# Nanobody mutants against a Bacillaceae thioredoxin family protein

Target, a thioredoxin family protein or one domain of it: MEPLLVHSLDELETFLASHETKAIYISQENCSVCHALWPQVHPLFEQASIPLAKVDATQVKEIAGKFLVFTVPTIIVLKGDREEIRESRFIQVAKLAEDLRRLSK

Starting nanobody (VHH): QVQLVETGGGLVQPGGSLKLSCAASGSGFSEYNMGWYRQAPGKQRELVATMYRNGESGSEDSVKGRFTISRDNAKNTVYLQMNSLKPEDTAVYYCNAKRGTTDLNTYWGQGTQVTVSS

The site spans the target's helical residues G65 to F67, the loop that follows them, and the loop and strand around D81 to E87. At the start, the nanobody's N33, L47, T50, Y52 and K98 gather around target L68, while its three CDRs make polar contacts along the stretch from D81 to R86. Residues are numbered sequentially along each chain, not by an antibody scheme.

All structures and all effects on binding here are computed, not measured. Each mutant is built on and compared with the reference, meaning the best design up to that point. Mutations are always in the nanobody.

Mutant 1. E31G is disfavored by the calculation. In CDR1, E31 forms a salt bridge with target R82, which glycine cannot supply. The mutant has no reliable modelled pose, so the lost charge pair and a more flexible loop are only possible explanations. The starting design remains the reference.

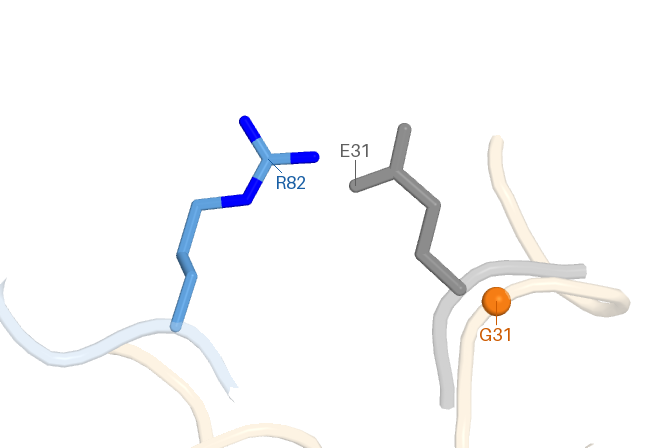
E31G beside target R82, with the old side chain in gray, the new one in orange and target residues in blue. Only one of the repeated predictions is pictured each time, with dashes for its possible hydrogen bonds; the text goes by what most predictions agree on, which may be fewer bonds.

Mutant 2. N33S+K98L is predicted to be very harmful and is dropped. N33 in CDR1 and K98 in CDR3 both lie against target L68, and N33 also hydrogen-bonds to target E83. Serine has less reach, and leucine lacks lysine's length and charge. With the mutant's placement uncertain, neither mutation can be singled out.

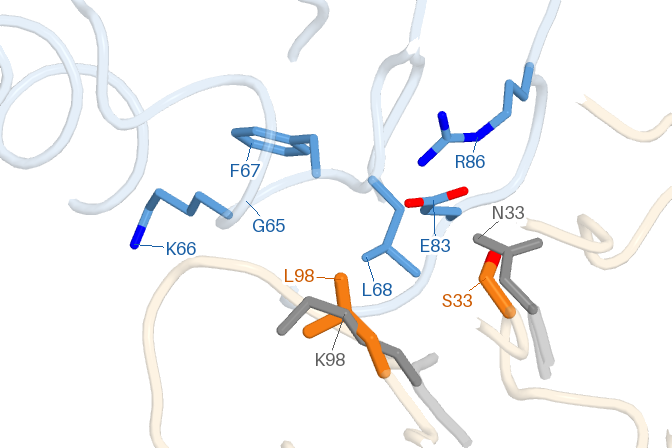
N33S+K98L with target G65 to L68, E83 and R86.

Mutant 3. N33L+G58D is far inferior by the score. Leucine cannot make the hydrogen bond from N33 to target E83, and aspartate adds bulk and charge where CDR2's G58 only grazes target F70. Either could be responsible, and no dependable pose emerges to separate them. The reference is unchanged.

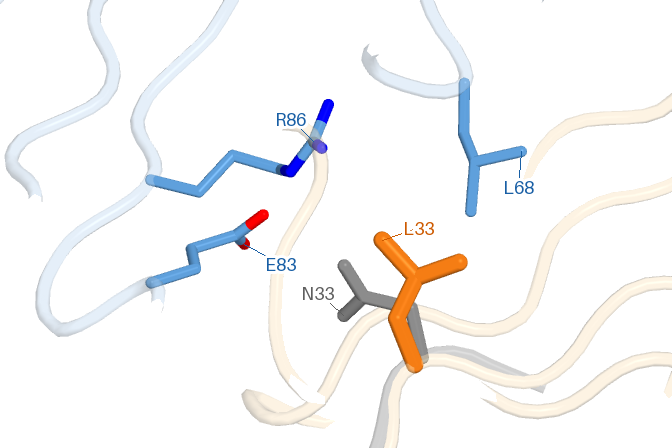
N33L, overlaid on the reference pose, near target L68, E83 and R86.

Mutant 4. D103P is favored by the calculation and becomes the reference. Neither residue at this CDR3 position keeps steady contact with the target. Proline may restrain the loop in a useful shape, and removing an acid may suit an acidic site. Elsewhere, the nanobody's E56 no longer sits close to the like charge of target E87. Any benefit appears to be indirect.

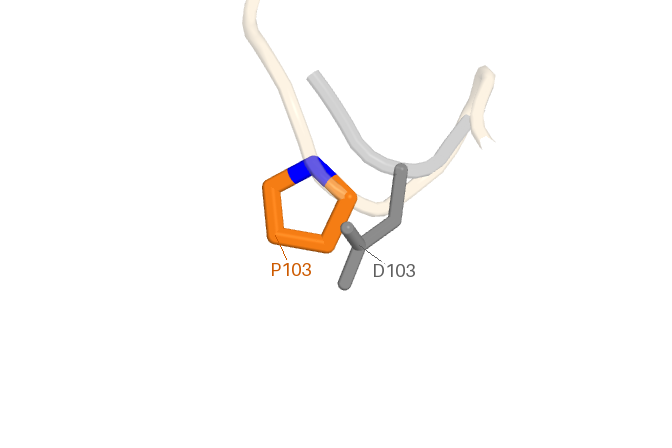
D103P, with no target residue close enough to be drawn.

Mutant 5. N105Y is predicted to be harmful and is not kept. N105 in CDR3 hydrogen-bonds to target D81, whereas tyrosine only rests against it. In this setting, a ring seems a poor substitute for a polar partner to the carboxylate.

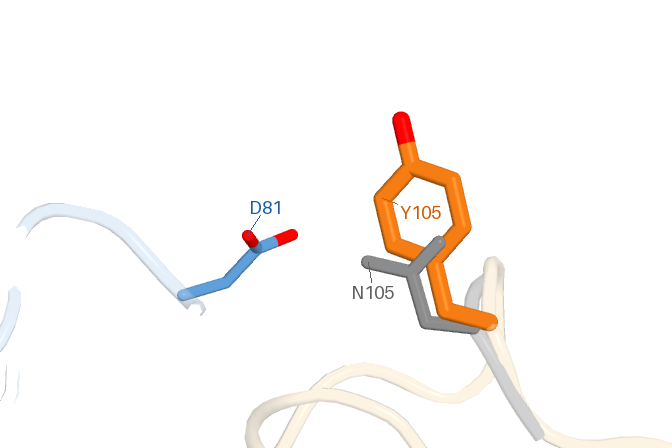
N105Y beside target D81.

Mutant 6. L104R+N105Y is strongly disfavored by the calculation. L104 in CDR3 has no lasting target contact, and the tyrosine again replaces the amide that bonds to target D81. Arginine could in principle pair with that acid, but the pose is too uncertain to show what either side chain does. The reference still carries only D103P.

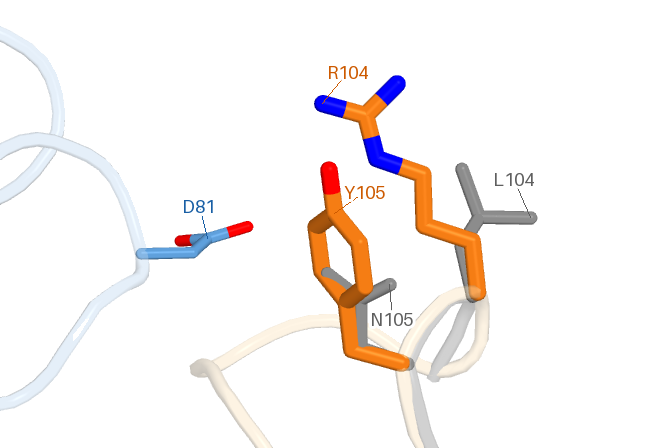
L104R+N105Y, overlaid on the reference pose, near target D81.

Mutant 7. Y52D is far superior by the score and is carried forward. Y52 in CDR2 lies against target L68 and R86 and hydrogen-bonds to the L68 backbone. Aspartate keeps only the contact with R86, whose positive charge may suit it, although no salt bridge is seen. Around it, the interface rearranges. N33 gains a hydrogen bond to target R86, and framework Y37 reaches target L68 and bonds to the backbone of target G65. R53 is no longer close to the like charge of target R82, while K98 and G100 give up contacts with target K66 and D81, respectively. Removing the large ring plausibly lets the nanobody settle into a better fit.

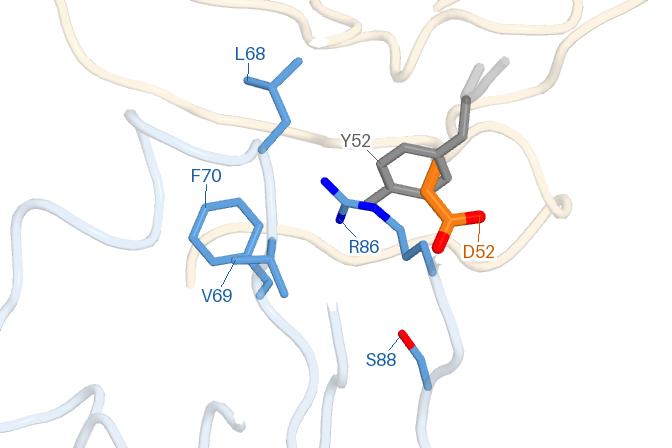
Y52D with target L68, V69, F70, R86 and S88.

Mutant 8. R53K is predicted to be harmless but brings no gain, so arginine stays. R53 in CDR2 forms both a salt bridge and a backbone hydrogen bond with target E83. Lysine retains just the salt bridge, suggesting that the extra bond counts for little.

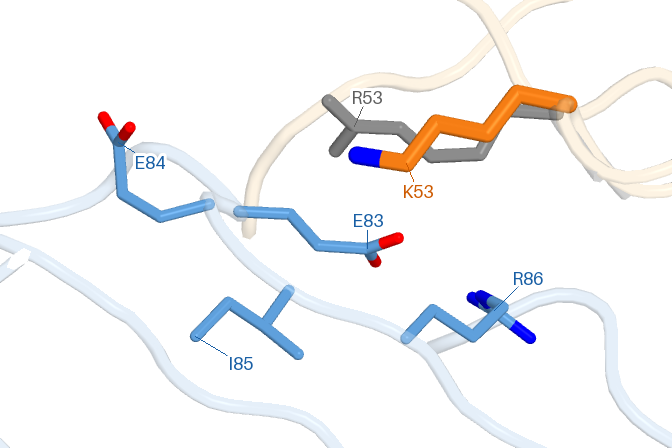
R53K beside target E83 to R86.

Mutant 9. N105V is predicted to be very harmful and is discarded. N105 now hydrogen-bonds to both the side chain and the backbone of target D81, and the short, nonpolar valine makes no stable contact. Although T101 picks up target L78, three more distant links disappear: E31 to target R82, N33 to target R86, and Y37 to target G65. Losing the hold on D81 appears to unsettle the wider interface.

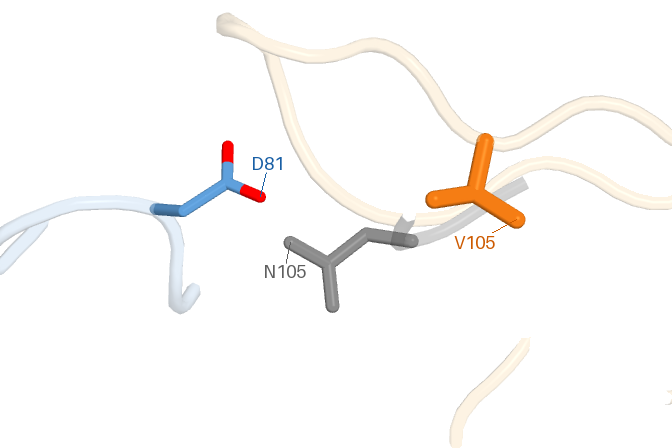
N105V near target D81.

Mutant 10. S59H is level with the reference by the score and is not adopted. Serine and histidine at this CDR2 position both just brush target F70, so the larger ring adds no useful packing.

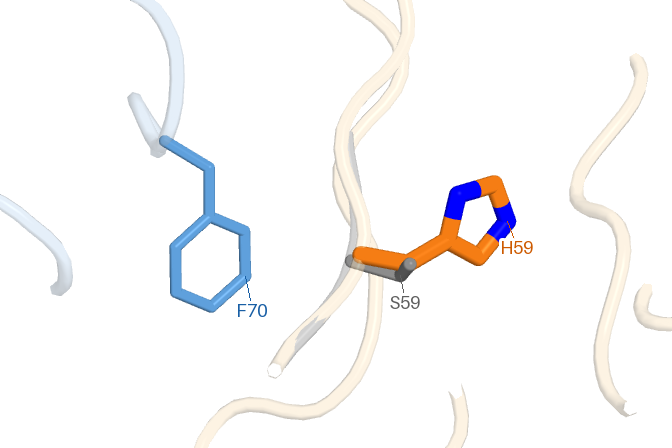
S59H near target F70.

Mutant 11. G58I is heavily disfavored by the calculation. G58 makes only glancing contact with target F70, and the mutant cannot be placed with confidence. A branched side chain may not fit here, or the backbone may need glycine's freedom. Either would also fit mutant 3, though that one has a second mutation. Glycine is retained.

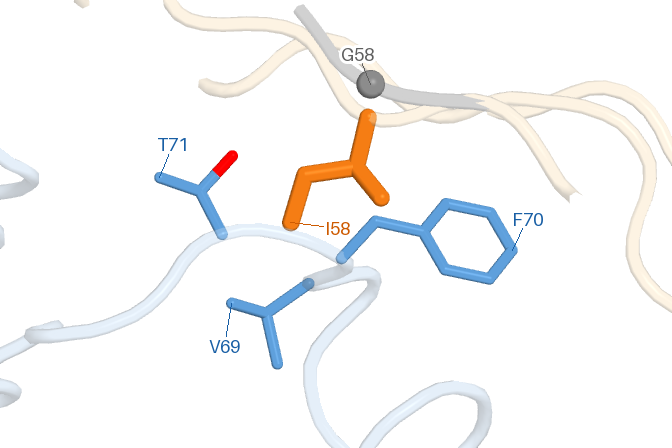
G58I, overlaid on the reference pose, near target V69, F70 and T71.

Mutant 12. S59D is predicted to be neutral, leaving the reference as it is. Like serine, aspartate hardly reaches target F70. The hydrogen bond from N105 to the backbone of target D81 drops out at no evident cost.

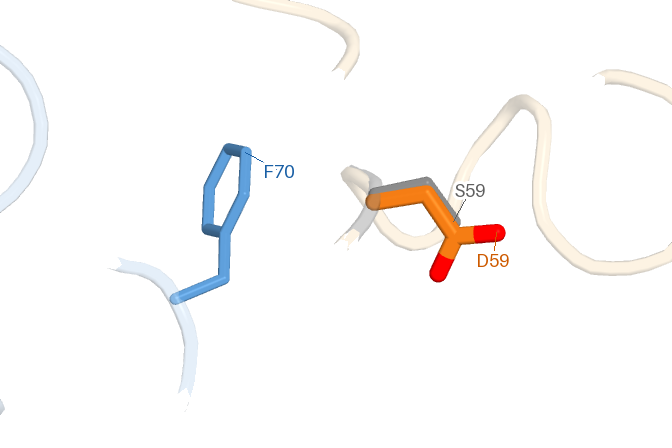
S59D near target F70.

Mutant 13. E56R is inferior by the score and is set aside. In the current reference, E56 in CDR2 lies against target T71, S88 and R89 and forms a salt bridge with R89. Arginine touches only S88. The charge reversal probably accounts for this, since it replaces an attraction to R89 with a repulsion.

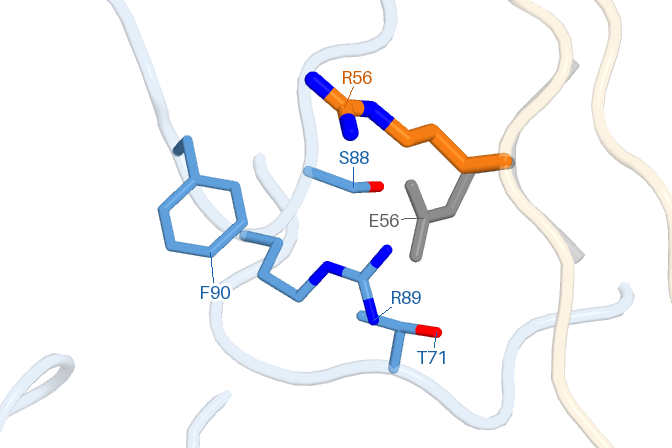
E56R with target T71, S88, R89 and F90.

Mutant 14. L104R+N105Y, this time on the reference containing Y52D, is predicted to be helpful and is adopted. Where leucine had no steady partner, R104 forms a salt bridge with target D81. Y105 gives up asparagine's hydrogen bonds but lies against target D81 and R82, and the bridge from E31 to target R82 is lost. Arginine may take over as the polar partner of D81, freeing position 105 for packing, but neither mutation is tested alone on this background. Only Y52D separates this design from mutant 6, so the pair's predicted value depends on a change in another loop.

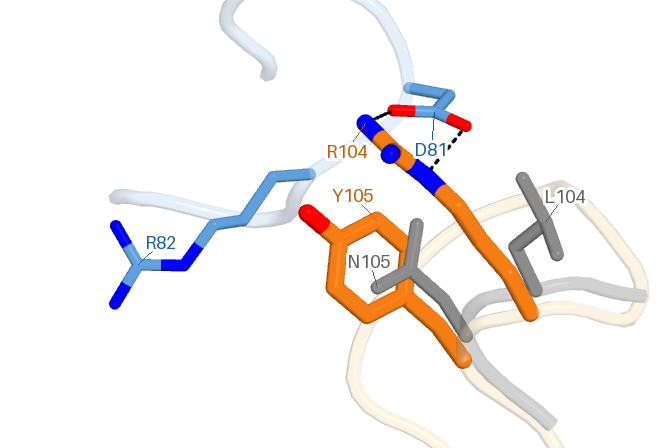
L104R+N105Y with target D81 and R82.

Mutant 15. R53L is neither favored nor disfavored by the calculation, and the reference stands. Leucine loses both polar links to target E83 and leans on target R86 instead. Meanwhile, E31 recovers its bridge to target R82 and T101 meets target K66. These gains may offset the losses, and position 53 evidently does not require a positive charge.

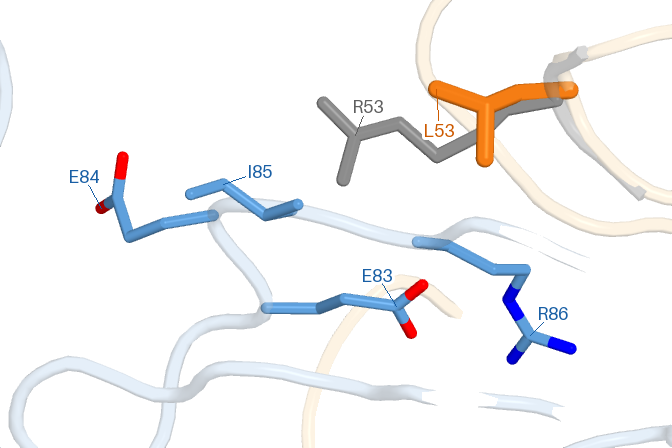
R53L beside target E83 to R86.

Mutant 16. T50M is predicted to be harmful, so threonine stays. Both side chains at this CDR2 position contact target L68 and F70, but the surroundings shift with methionine. Y37 and L47 gain packing against target G65, and R53 moves its backbone hydrogen bond from target E83 to E84. N33 loses its bond to target R86, and E56 its packing against target R89. The longer side chain seems to nudge the nanobody out of its better fit.

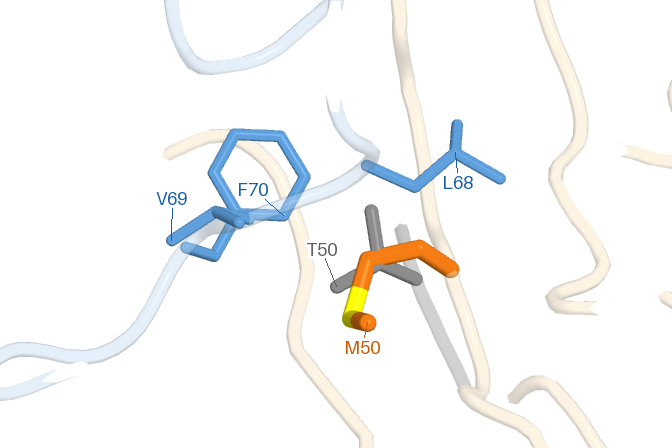
T50M with target L68, V69 and F70.

Mutant 17. S59N makes no real difference to the score and is not carried forward. Asparagine skims target F70 just as serine does, consistent with a position at the rim of the interface.

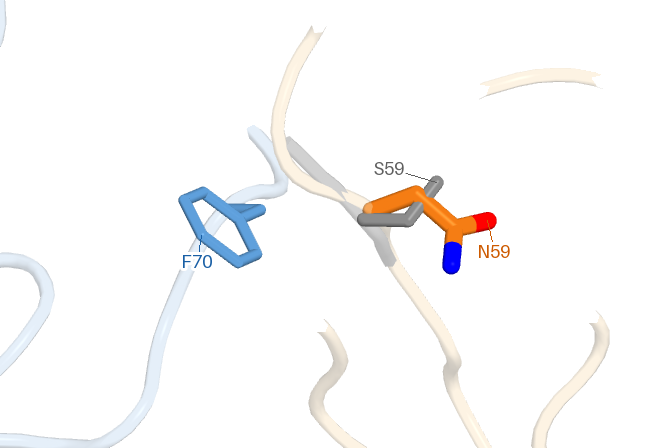
S59N near target F70.

Mutant 18. N54P+S59L is predicted to be harmless, with no advantage over the reference. In CDR2, proline trades the hydrogen bond from N54 to the backbone of target R86 for packing against that residue, while leucine remains marginal to target F70. D52 gains a hydrogen bond to target S88, and R99 gains packing against target E83. R53 loses its bond to the E83 backbone, and E56 loses contact with target T71. The exchanges appear to balance, and neither mutation is kept.

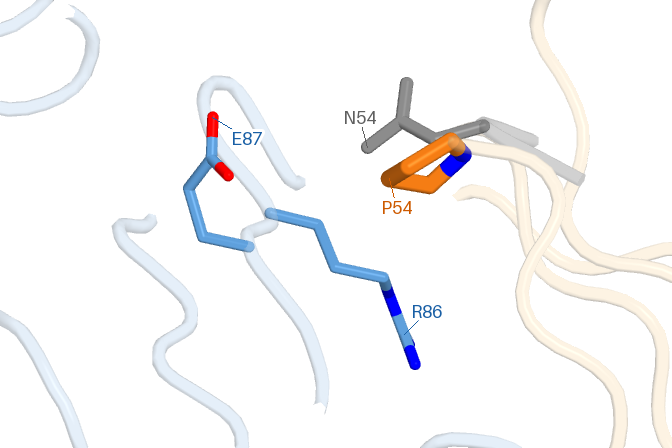
N54P beside target R86 and E87.

The best design overall is mutant 14, which carries Y52D+D103P+L104R+N105Y. It is far superior to the start by the score, and its interface is modelled with confidence.

Final nanobody: QVQLVETGGGLVQPGGSLKLSCAASGSGFSEYNMGWYRQAPGKQRELVATMDRNGESGSEDSVKGRFTISRDNAKNTVYLQMNSLKPEDTAVYYCNAKRGTTPRYTYWGQGTQVTVSS

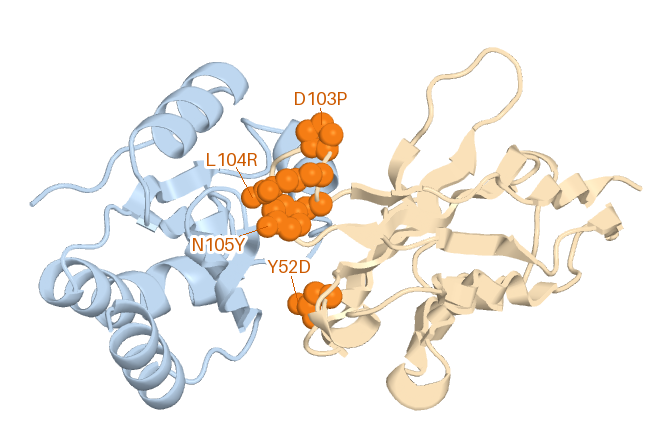
The final complex, with the target in pale blue, the nanobody in pale orange and the side chains that differ from the start as orange spheres.

The predictions favor a close-fitting cover for the target's hydrophobic L68 and F70. The nanobody's N33, Y37, T50 and K98 surround L68, while L47, T50 and E60 meet F70. More bulk is not rewarded here: threonine is preferred to methionine at 50, and aspartate is much preferred to tyrosine at 52, beside target R86.

Along the neighboring strand and loops, the predictions favor polar partners. N33 bonds to target E83 and R86, R99 and T101 pair backbone to backbone with target E83 and D81, and an acid at 56 suits target R89. Target D81 is best served by T102 together with the R104 and Y105 pair, provided that D52 is present. Proline at 103 is favored without steady contact of its own.

Positions 53 and 59 tolerate every substitution tried, and 54 accepts proline alongside S59L. The calculation argues against replacing G58, putting arginine at 56, or removing N105 without another polar partner for target D81. It also disfavors E31G in the starting design, although the final design does without that salt bridge. Mutations at 33 and 98 are disfavored only as parts of pairs, so keeping those residues is a precaution.